The target was methylated-DNA--[protein]-cysteine S-methyltransferase.

Target sequence: MIKQREALSNISRNKNFTAFEKKVYRAICEIPPGEARSYKWVARRIGRGRAYRAVGKALNKNPYPVTIPCHRVVKSDGGIGGYSRGAKLKRRLLKREGVDLRVLRV

Starting binder sequence: SELRRRGKAADDRYDALFDRAEALLKAGRKREARRVARRVVRLARRIAKEFPDFFDSKEQIENKLETAQDLANKVFNN

Predicted complex (target, then binder):
Amino acid sequence: MIKQREALSNISRNKNFTAFEKKVYRAICEIPPGEARSYKWVARRIGRGRAYRAVGKALNKNPYPVTIPCHRVVKSDGGIGGYSRGAKLKRRLLKREGVDLRVLRV
Amino acid sequence: SELRRRGKAADDRYDALFDRAEALLKAGRKREARRVARRVVRLARRIAKEFPDFFDSKEQIENKLETAQDLANKVFNN
């Protein structure tokens, strides 16, 4: 999609992102609207399966919320987790996209 | 499956070595960090070759190999 391509371009061109952060942001761009993934899934996706707390830190620093869809990353137990723009907005975005956290794929 | 369990165990070891290389680099122990970083790269390659079914896709394998190489580059360039 054009929005995904623009997000990936912004990630690549940002000189302030670490290699780890770029991998995290690219991975979450793969999550389609209506779906969610866990922090552990993201960590595994980028080749650092135990680094899920560091994934959370990278998501909190995301300068392009919604465009880089960090709201689609949640806890593996179904908990909403944090969001740089607040948990209330995160729930609203997920609800609008049709995500059901009770059937989350981890 | 038994292969998936062994792949997970190897991946856990890979992460432990990765953390050790980063800790050694932070401690200024560059020669040790380089030796451990080379082991991280070798283990990532072994996991990709011997346990491909541990991964969900070819892209995940490529991401692991790139992540290991980025560590080695970081350690050798510091």

All structures and changes in binding were predicted computationally, and none was confirmed by measurement.

Relative to the starting binder, a variant with serine in place of Glu22, aspartate in place of Glu59 and serine in place of Thr67 was predicted to bind far worse. Glu22 had only grazed target Arg48, but Glu59 had formed a salt bridge with target Arg45, and Thr67 had packed against target Lys23 and Arg48. No reliable pose emerged, so shorter reach at 59 and a missing methyl at 67 were only possible causes. The starting binder remained the incumbent.

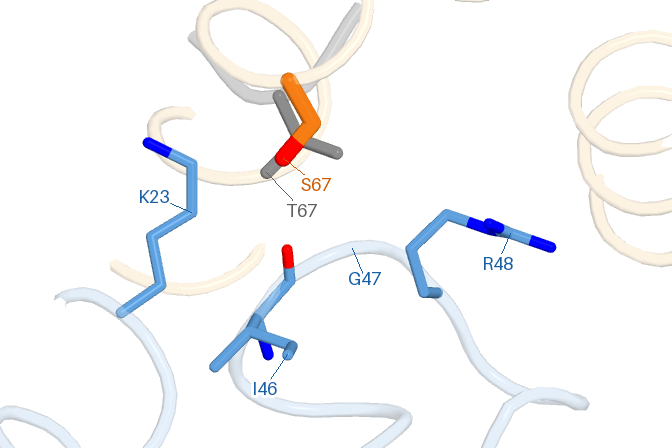
Serine in place of Thr67, overlaid on the earlier pose near target Lys23, Ile46, Gly47 and Arg48, with the old side chain gray, the new one orange and target residues blue. In every panel, a dashed line is a polar contact in that particular model; the text follows the consensus of the predictions, so the two can differ.

With glutamate in place of Ala16 and proline in place of Asp56, the binder was expected to bind worse. Ala16, in the first helix, had made no steady contact, whereas Asp56, in a loop, had formed a salt bridge with target Arg44 that proline could not supply. The variant had no dependable pose and was not kept.

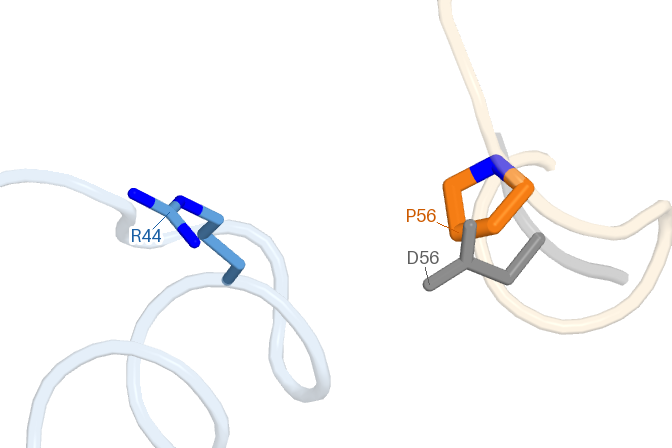
Proline in place of Asp56, with target Arg44.

Tryptophan in place of Tyr14, with glutamate in place of Asp56, severely compromised predicted affinity. Tyr14 had hydrogen-bonded to the backbone of target Gly47, and the bulkier indole may have been unable to do likewise. Glutamate preserved the charge that had paired with target Arg44 but lengthened the side chain. The binding mode was unresolved.

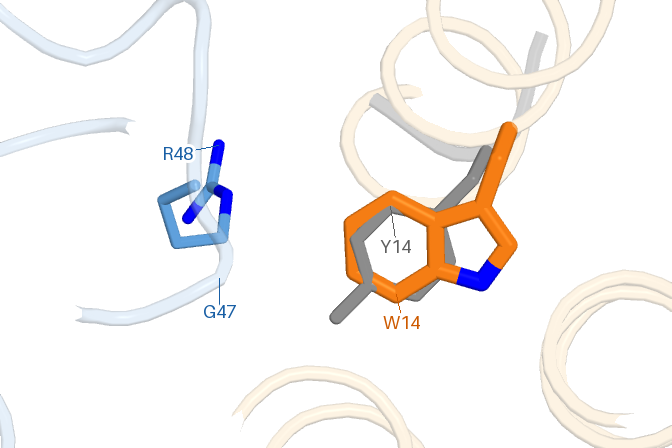
Tryptophan in place of Tyr14, with target Gly47 and Arg48.

Asparagine in place of Tyr14, leucine in place of Asp15 and aspartate in place of Glu66 made for a worse binder in the prediction. Asp15 had formed a salt bridge with target Arg48 and hydrogen-bonded to the backbone of target Gly49 and Arg50, roles closed to a hydrocarbon side chain. The other replacements shortened residues that had reached target Gly47 and Lys23. No trustworthy pose was available to distinguish these effects.

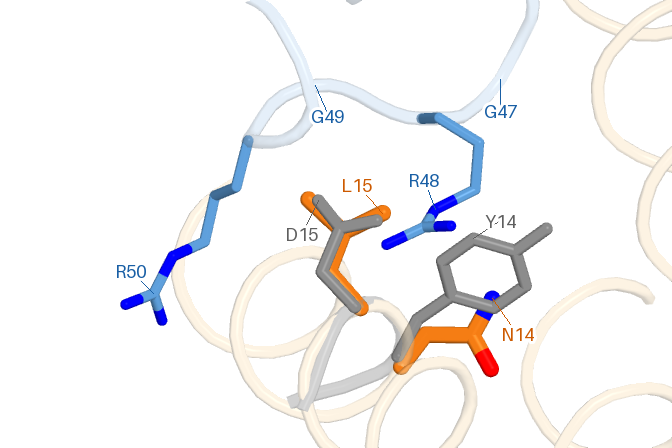
Leucine in place of Asp15 and asparagine in place of Tyr14, overlaid on the earlier pose beside target Gly47 to Arg50.

The variant with phenylalanine in place of Tyr14, lysine in place of Phe18 and serine in place of Asp56 lost much of its predicted affinity. It lacked both the hydroxyl that had bonded to target Gly47 and the acid that had paired with target Arg44. Phe18 had lain against target Arg48, where lysine would probably be repelled. The variant could not be placed with confidence.

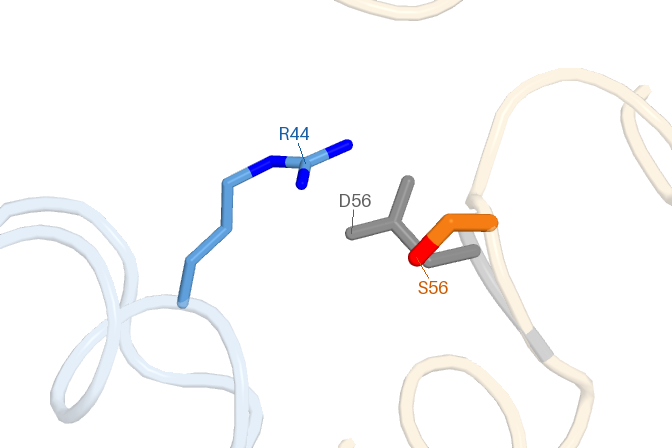
Serine in place of Asp56, overlaid on the earlier pose near target Arg44.

With histidine in place of Tyr14, alanine in place of Asp15 and leucine in place of Phe18, computed affinity stood far below that of the incumbent. All had gripped the target loop from Gly47 to Arg50. Although the pose was uncertain, removing the carboxylate and the flat ring beside target Arg48 plausibly loosened that grip.

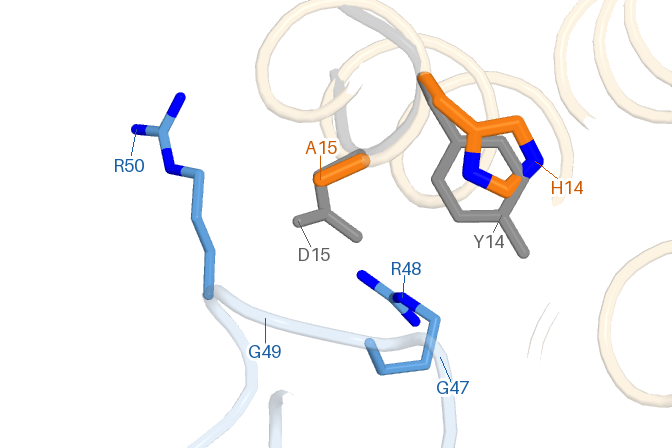
Alanine in place of Asp15 and histidine in place of Tyr14, overlaid on the earlier pose beside target Gly47 to Arg50.

Relative to the incumbent, a variant with alanine in place of Arg6, leucine in place of Asn63 and aspartate in place of Thr67 was predicted to bind far worse. Arg6 had no lasting target contact. Asn63 and Thr67, in the third helix, had hydrogen-bonded to the backbone of target Arg45 and Ile46, respectively. No firm pose resulted, but leucine may have crowded this close approach, and aspartate would be a poor partner for a backbone carbonyl.

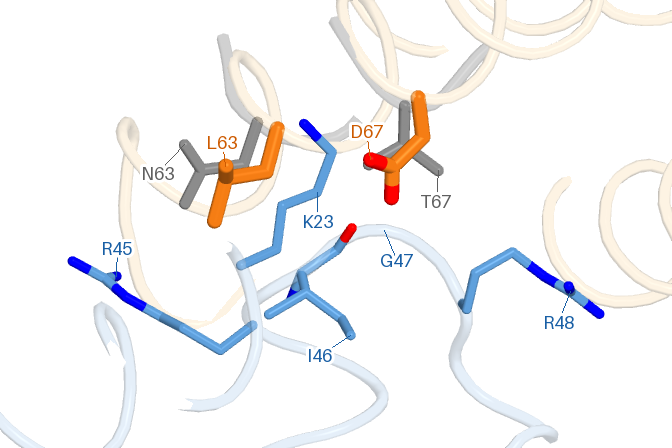
Aspartate in place of Thr67 and leucine in place of Asn63, overlaid on the earlier pose near target Lys23 and Arg45 to Arg48.

Given alanine in place of Lys8 and glutamine in place of Phe18, the binder was expected to bind much more weakly. Because Lys8 had not steadily touched the target, the likelier cause was loss of the Phe18 ring, a broad surface against which target Arg48 had rested. The modelled pose was too uncertain to confirm this.

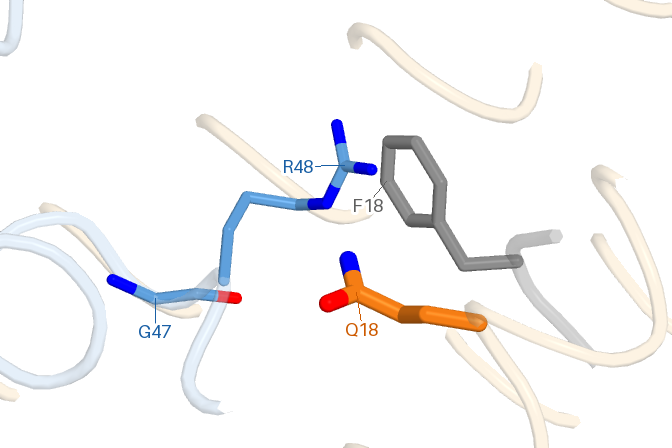
Glutamine in place of Phe18, with target Gly47 and Arg48.

Arginine in place of Glu59, with proline in place of Asp70, sharply reduced predicted affinity. Glu59 had sat near the like-charged target Glu30 but paired with target Arg45, so reversing its charge could have traded one repulsion for another. Proline removed the acid that had paired with target Lys23 and risked distorting the third helix. No credible pose was found.

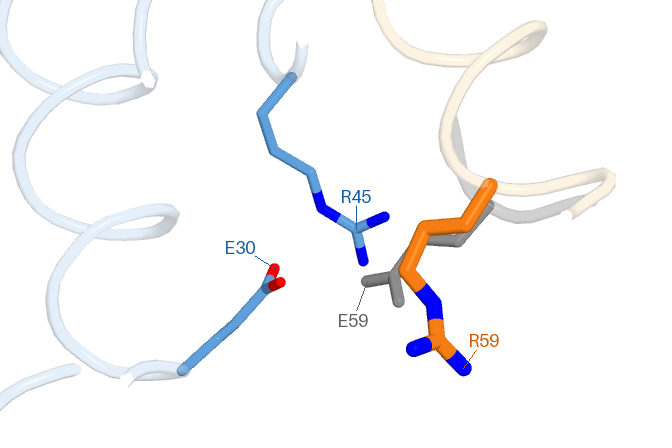
Arginine in place of Glu59, overlaid on the earlier pose near target Glu30 and Arg45.

Histidine in place of Tyr14 and aspartate in place of Glu66 made for a far worse binder by computation. Both retained polar character with less reach, so the hydrogen bond to target Gly47 and the salt bridge with target Lys23 may have been harder to form. The pose remained doubtful.

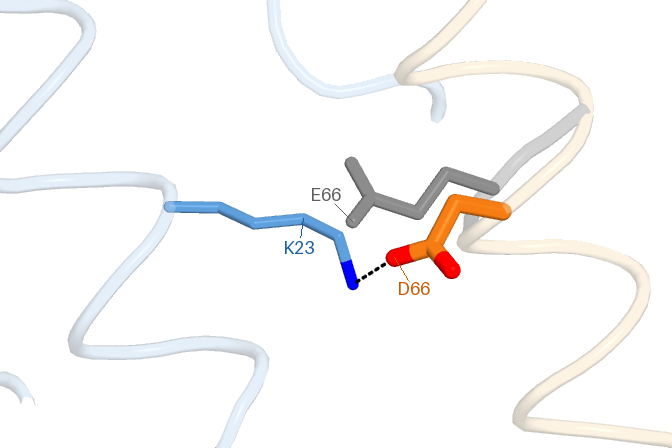
Aspartate in place of Glu66, with target Lys23.

The variant with threonine in place of Asp19 and glutamate in place of Thr67 lost a great deal of predicted affinity and lacked a well-defined pose. Threonine could not reproduce the salt bridge from Asp19 to target Arg48. Glutamate might have suited the nearby positive charges, but lacked the compact shape and hydroxyl with which Thr67 had met the backbone of target Ile46.

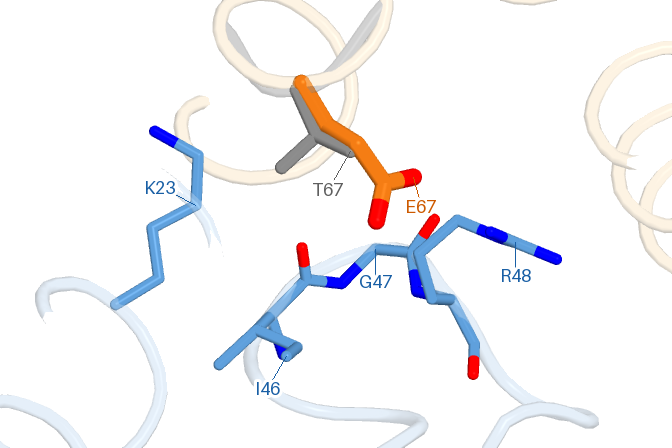
Glutamate in place of Thr67, overlaid on the earlier pose near target Lys23, Ile46, Gly47 and Arg48.

With glutamate in place of Asp15, methionine in place of Phe18 and tyrosine in place of Phe54, modelled affinity fell well below that of the incumbent. Phe54 had bonded to target Arg44 through its backbone, which tyrosine shared. No pose was convincing, but the longer acid and the missing ring may have spoiled a precise fit around target Arg48.

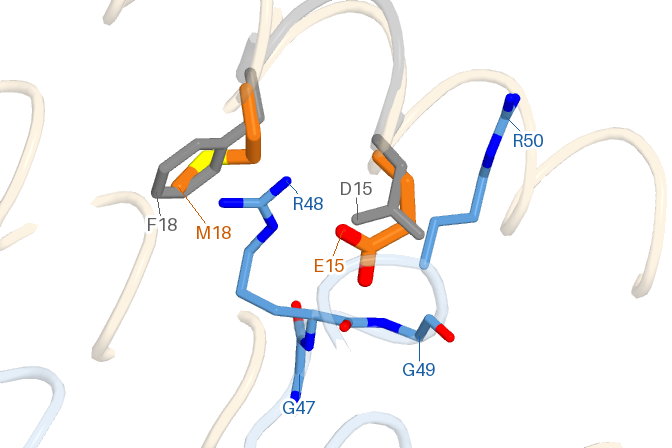
Glutamate in place of Asp15 and methionine in place of Phe18, overlaid on the earlier pose beside target Gly47 to Arg50.

Relative to the incumbent, a variant with leucine in place of Tyr14 and aspartate in place of both Gln60 and Asn63 was predicted to bind far worse. The original side chains had hydrogen-bonded to the target backbone at Gly47, Arg44 and Arg45, respectively. Neither leucine nor charged aspartate can donate such bonds, which perhaps outweighed any added attraction to the arginines. The placement was again unreliable.

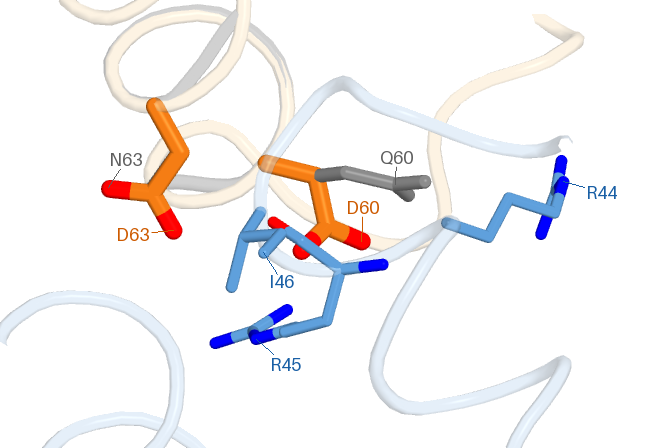
Aspartate in place of both Asn63 and Gln60, overlaid on the earlier pose near target Arg44, Arg45 and Ile46.

With glutamate in place of Ala16, proline in place of Asp56 and phenylalanine in place of Gln60, the binder was expected to bind far better. Where Gln60 had bonded to the backbone of target Arg44, Phe60 packed against target Trp41, Arg44 and Arg45. Glu16 formed a salt bridge with target Arg50, while Pro56 only brushed target Arg44. Elsewhere, Glu59 no longer lay close to target Glu30, and Lys64 stopped packing against target Gly47.

The replacements at 16 and 56 had been unfavorable on their own as a pair, so Phe60 made the difference in this background, probably by burying its ring between the target's tryptophan and the nonpolar stems of its arginines. This variant became the incumbent, and all three replacements were carried forward.

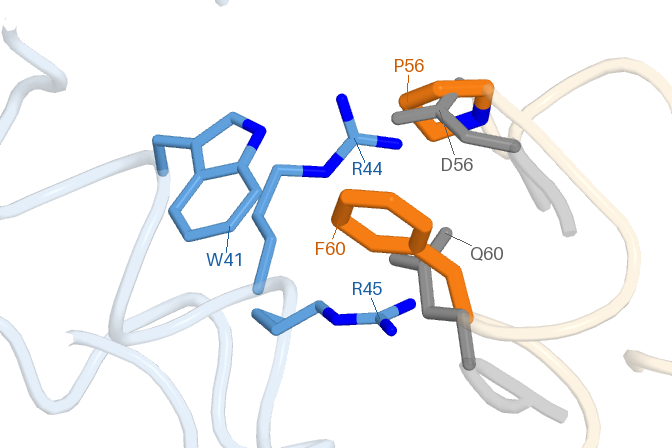
Phenylalanine in place of Gln60 and proline in place of Asp56, with target Trp41, Arg44 and Arg45.

Histidine in place of Tyr14, with tryptophan in place of Glu59, heavily compromised predicted affinity. The shorter histidine may have fallen short of target Gly47, and tryptophan put a bulky neutral ring where a salt bridge with target Arg45 had been. Without a secure pose, neither could be singled out.

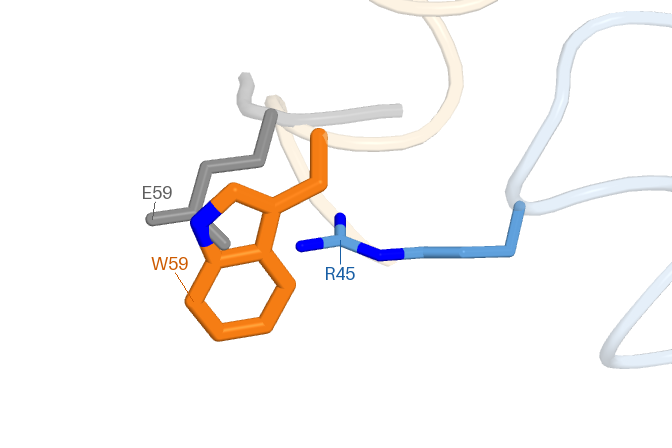
Tryptophan in place of Glu59, overlaid on the earlier pose near target Arg45.

Glutamine in place of Asp15 and valine in place of Glu59 made for a much poorer binder in the prediction. Gln15 still packed against target Arg48 and Arg50 and hydrogen-bonded to target Arg48 and the Gly47 backbone, but the salt bridge and the bonds to the target backbone at Gly49 and Arg50 were gone. Val59 packed against target Arg45 with no charge to pair with it. Asn63 gained packing on target Ile46, while Asp12 lost its contact with target Arg50 and Lys64 its bond to target Gly47. Neutral contacts apparently could not compensate for the acids.

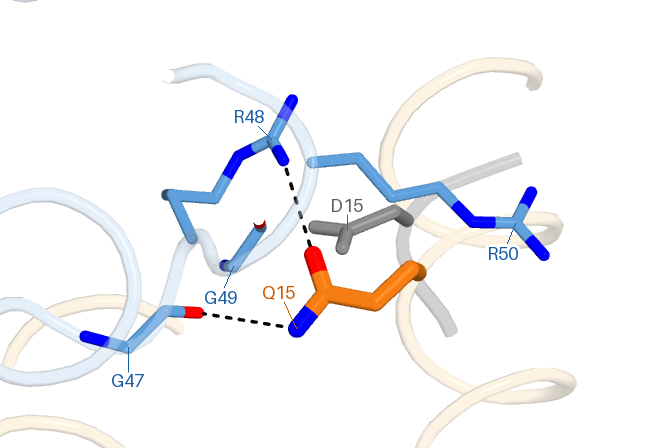
Glutamine in place of Asp15, with target Gly47 to Arg50.

The variant with alanine in place of Gly7 and alanine in place of Asn63 gained predicted affinity. Ala63 gave up the hydrogen bond to the backbone of target Arg45 and packed against target Ile46. Glu59 exchanged its salt bridge with target Arg45 for a backbone hydrogen bond, and Glu66 lost its pairing with target Lys23. The small methyl at 63 may have allowed a snugger fit, while Ala7, which like the glycine made no steady contact, may have stabilized the first helix. The two effects were not separated, and both replacements passed into the new incumbent.

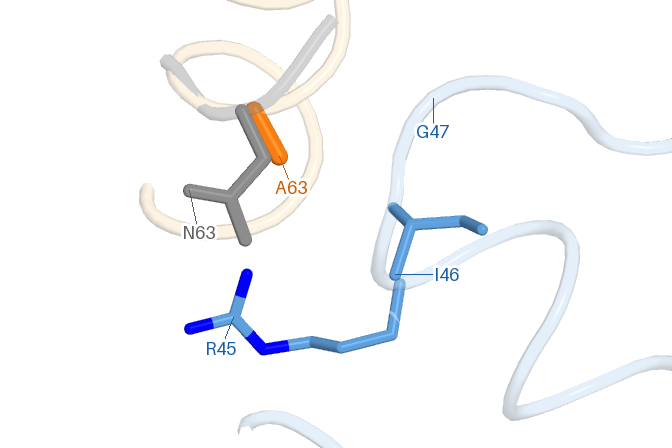
Alanine in place of Asn63, with target Arg45, Ile46 and Gly47.

With glutamine in place of Glu16 and valine in place of Ala63, computed affinity stood far below that of the incumbent. Glu16 no longer had a steady target contact in the incumbent, which directed suspicion to position 63. Branched valine may have been too large beside target Ile46 and is less suited to a helix, though no clear pose supported either explanation.

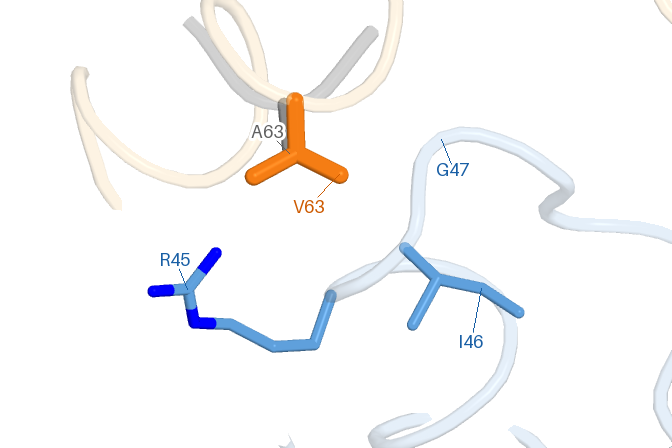
Valine in place of Ala63, overlaid on the earlier pose near target Arg45, Ile46 and Gly47.

The best design was therefore the incumbent carrying Ala7, Glu16, Pro56, Phe60 and Ala63. Its interface was modelled with confidence, and it was predicted to bind far better than the starting binder.

Final binder sequence: SELRRRAKAADDRYDELFDRAEALLKAGRKREARRVARRVVRLARRIAKEFPDFFPSKEFIEAKLETAQDLANKVFNN

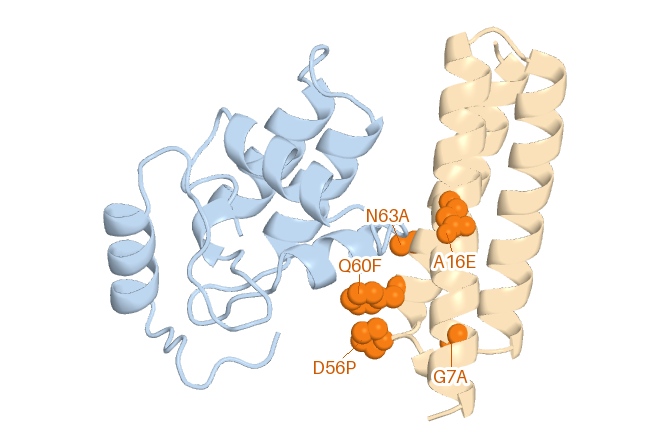
The whole final complex, with the target pale blue, the binder pale orange and the side chains that differ from the start as orange spheres.

Overall, the predictions favored a binder that met the target's arginine-rich stretch from Arg44 to Arg50 with short acids, aromatic rings and hydrogen bonds to its backbone. In the first helix, this meant Asp15 and Asp19 paired with target Arg48, Phe18 lying against it, Tyr14 reaching target Gly47 and Asp12 packing on target Arg50. In the third helix, it meant phenylalanine at 60 against target Trp41, Arg44 and Arg45, a small side chain at 63 and threonine at 67 beside target Ile46, and Asp70 paired with target Lys23. Backbone hydrogen bonds from Phe54 and Glu59 completed the interface, whereas the salt bridges from Asp56, Glu59 and Glu66 were dispensable in the best design.

The predictions disfavored variants that replaced Tyr14, Asp15, Phe18, Glu59 or Thr67, even conservatively, as well as those with leucine, valine or aspartate at 63 or with new positive charge facing the target's arginines. Because every variant combined replacements, these cautions applied more firmly to the combinations than to any single position.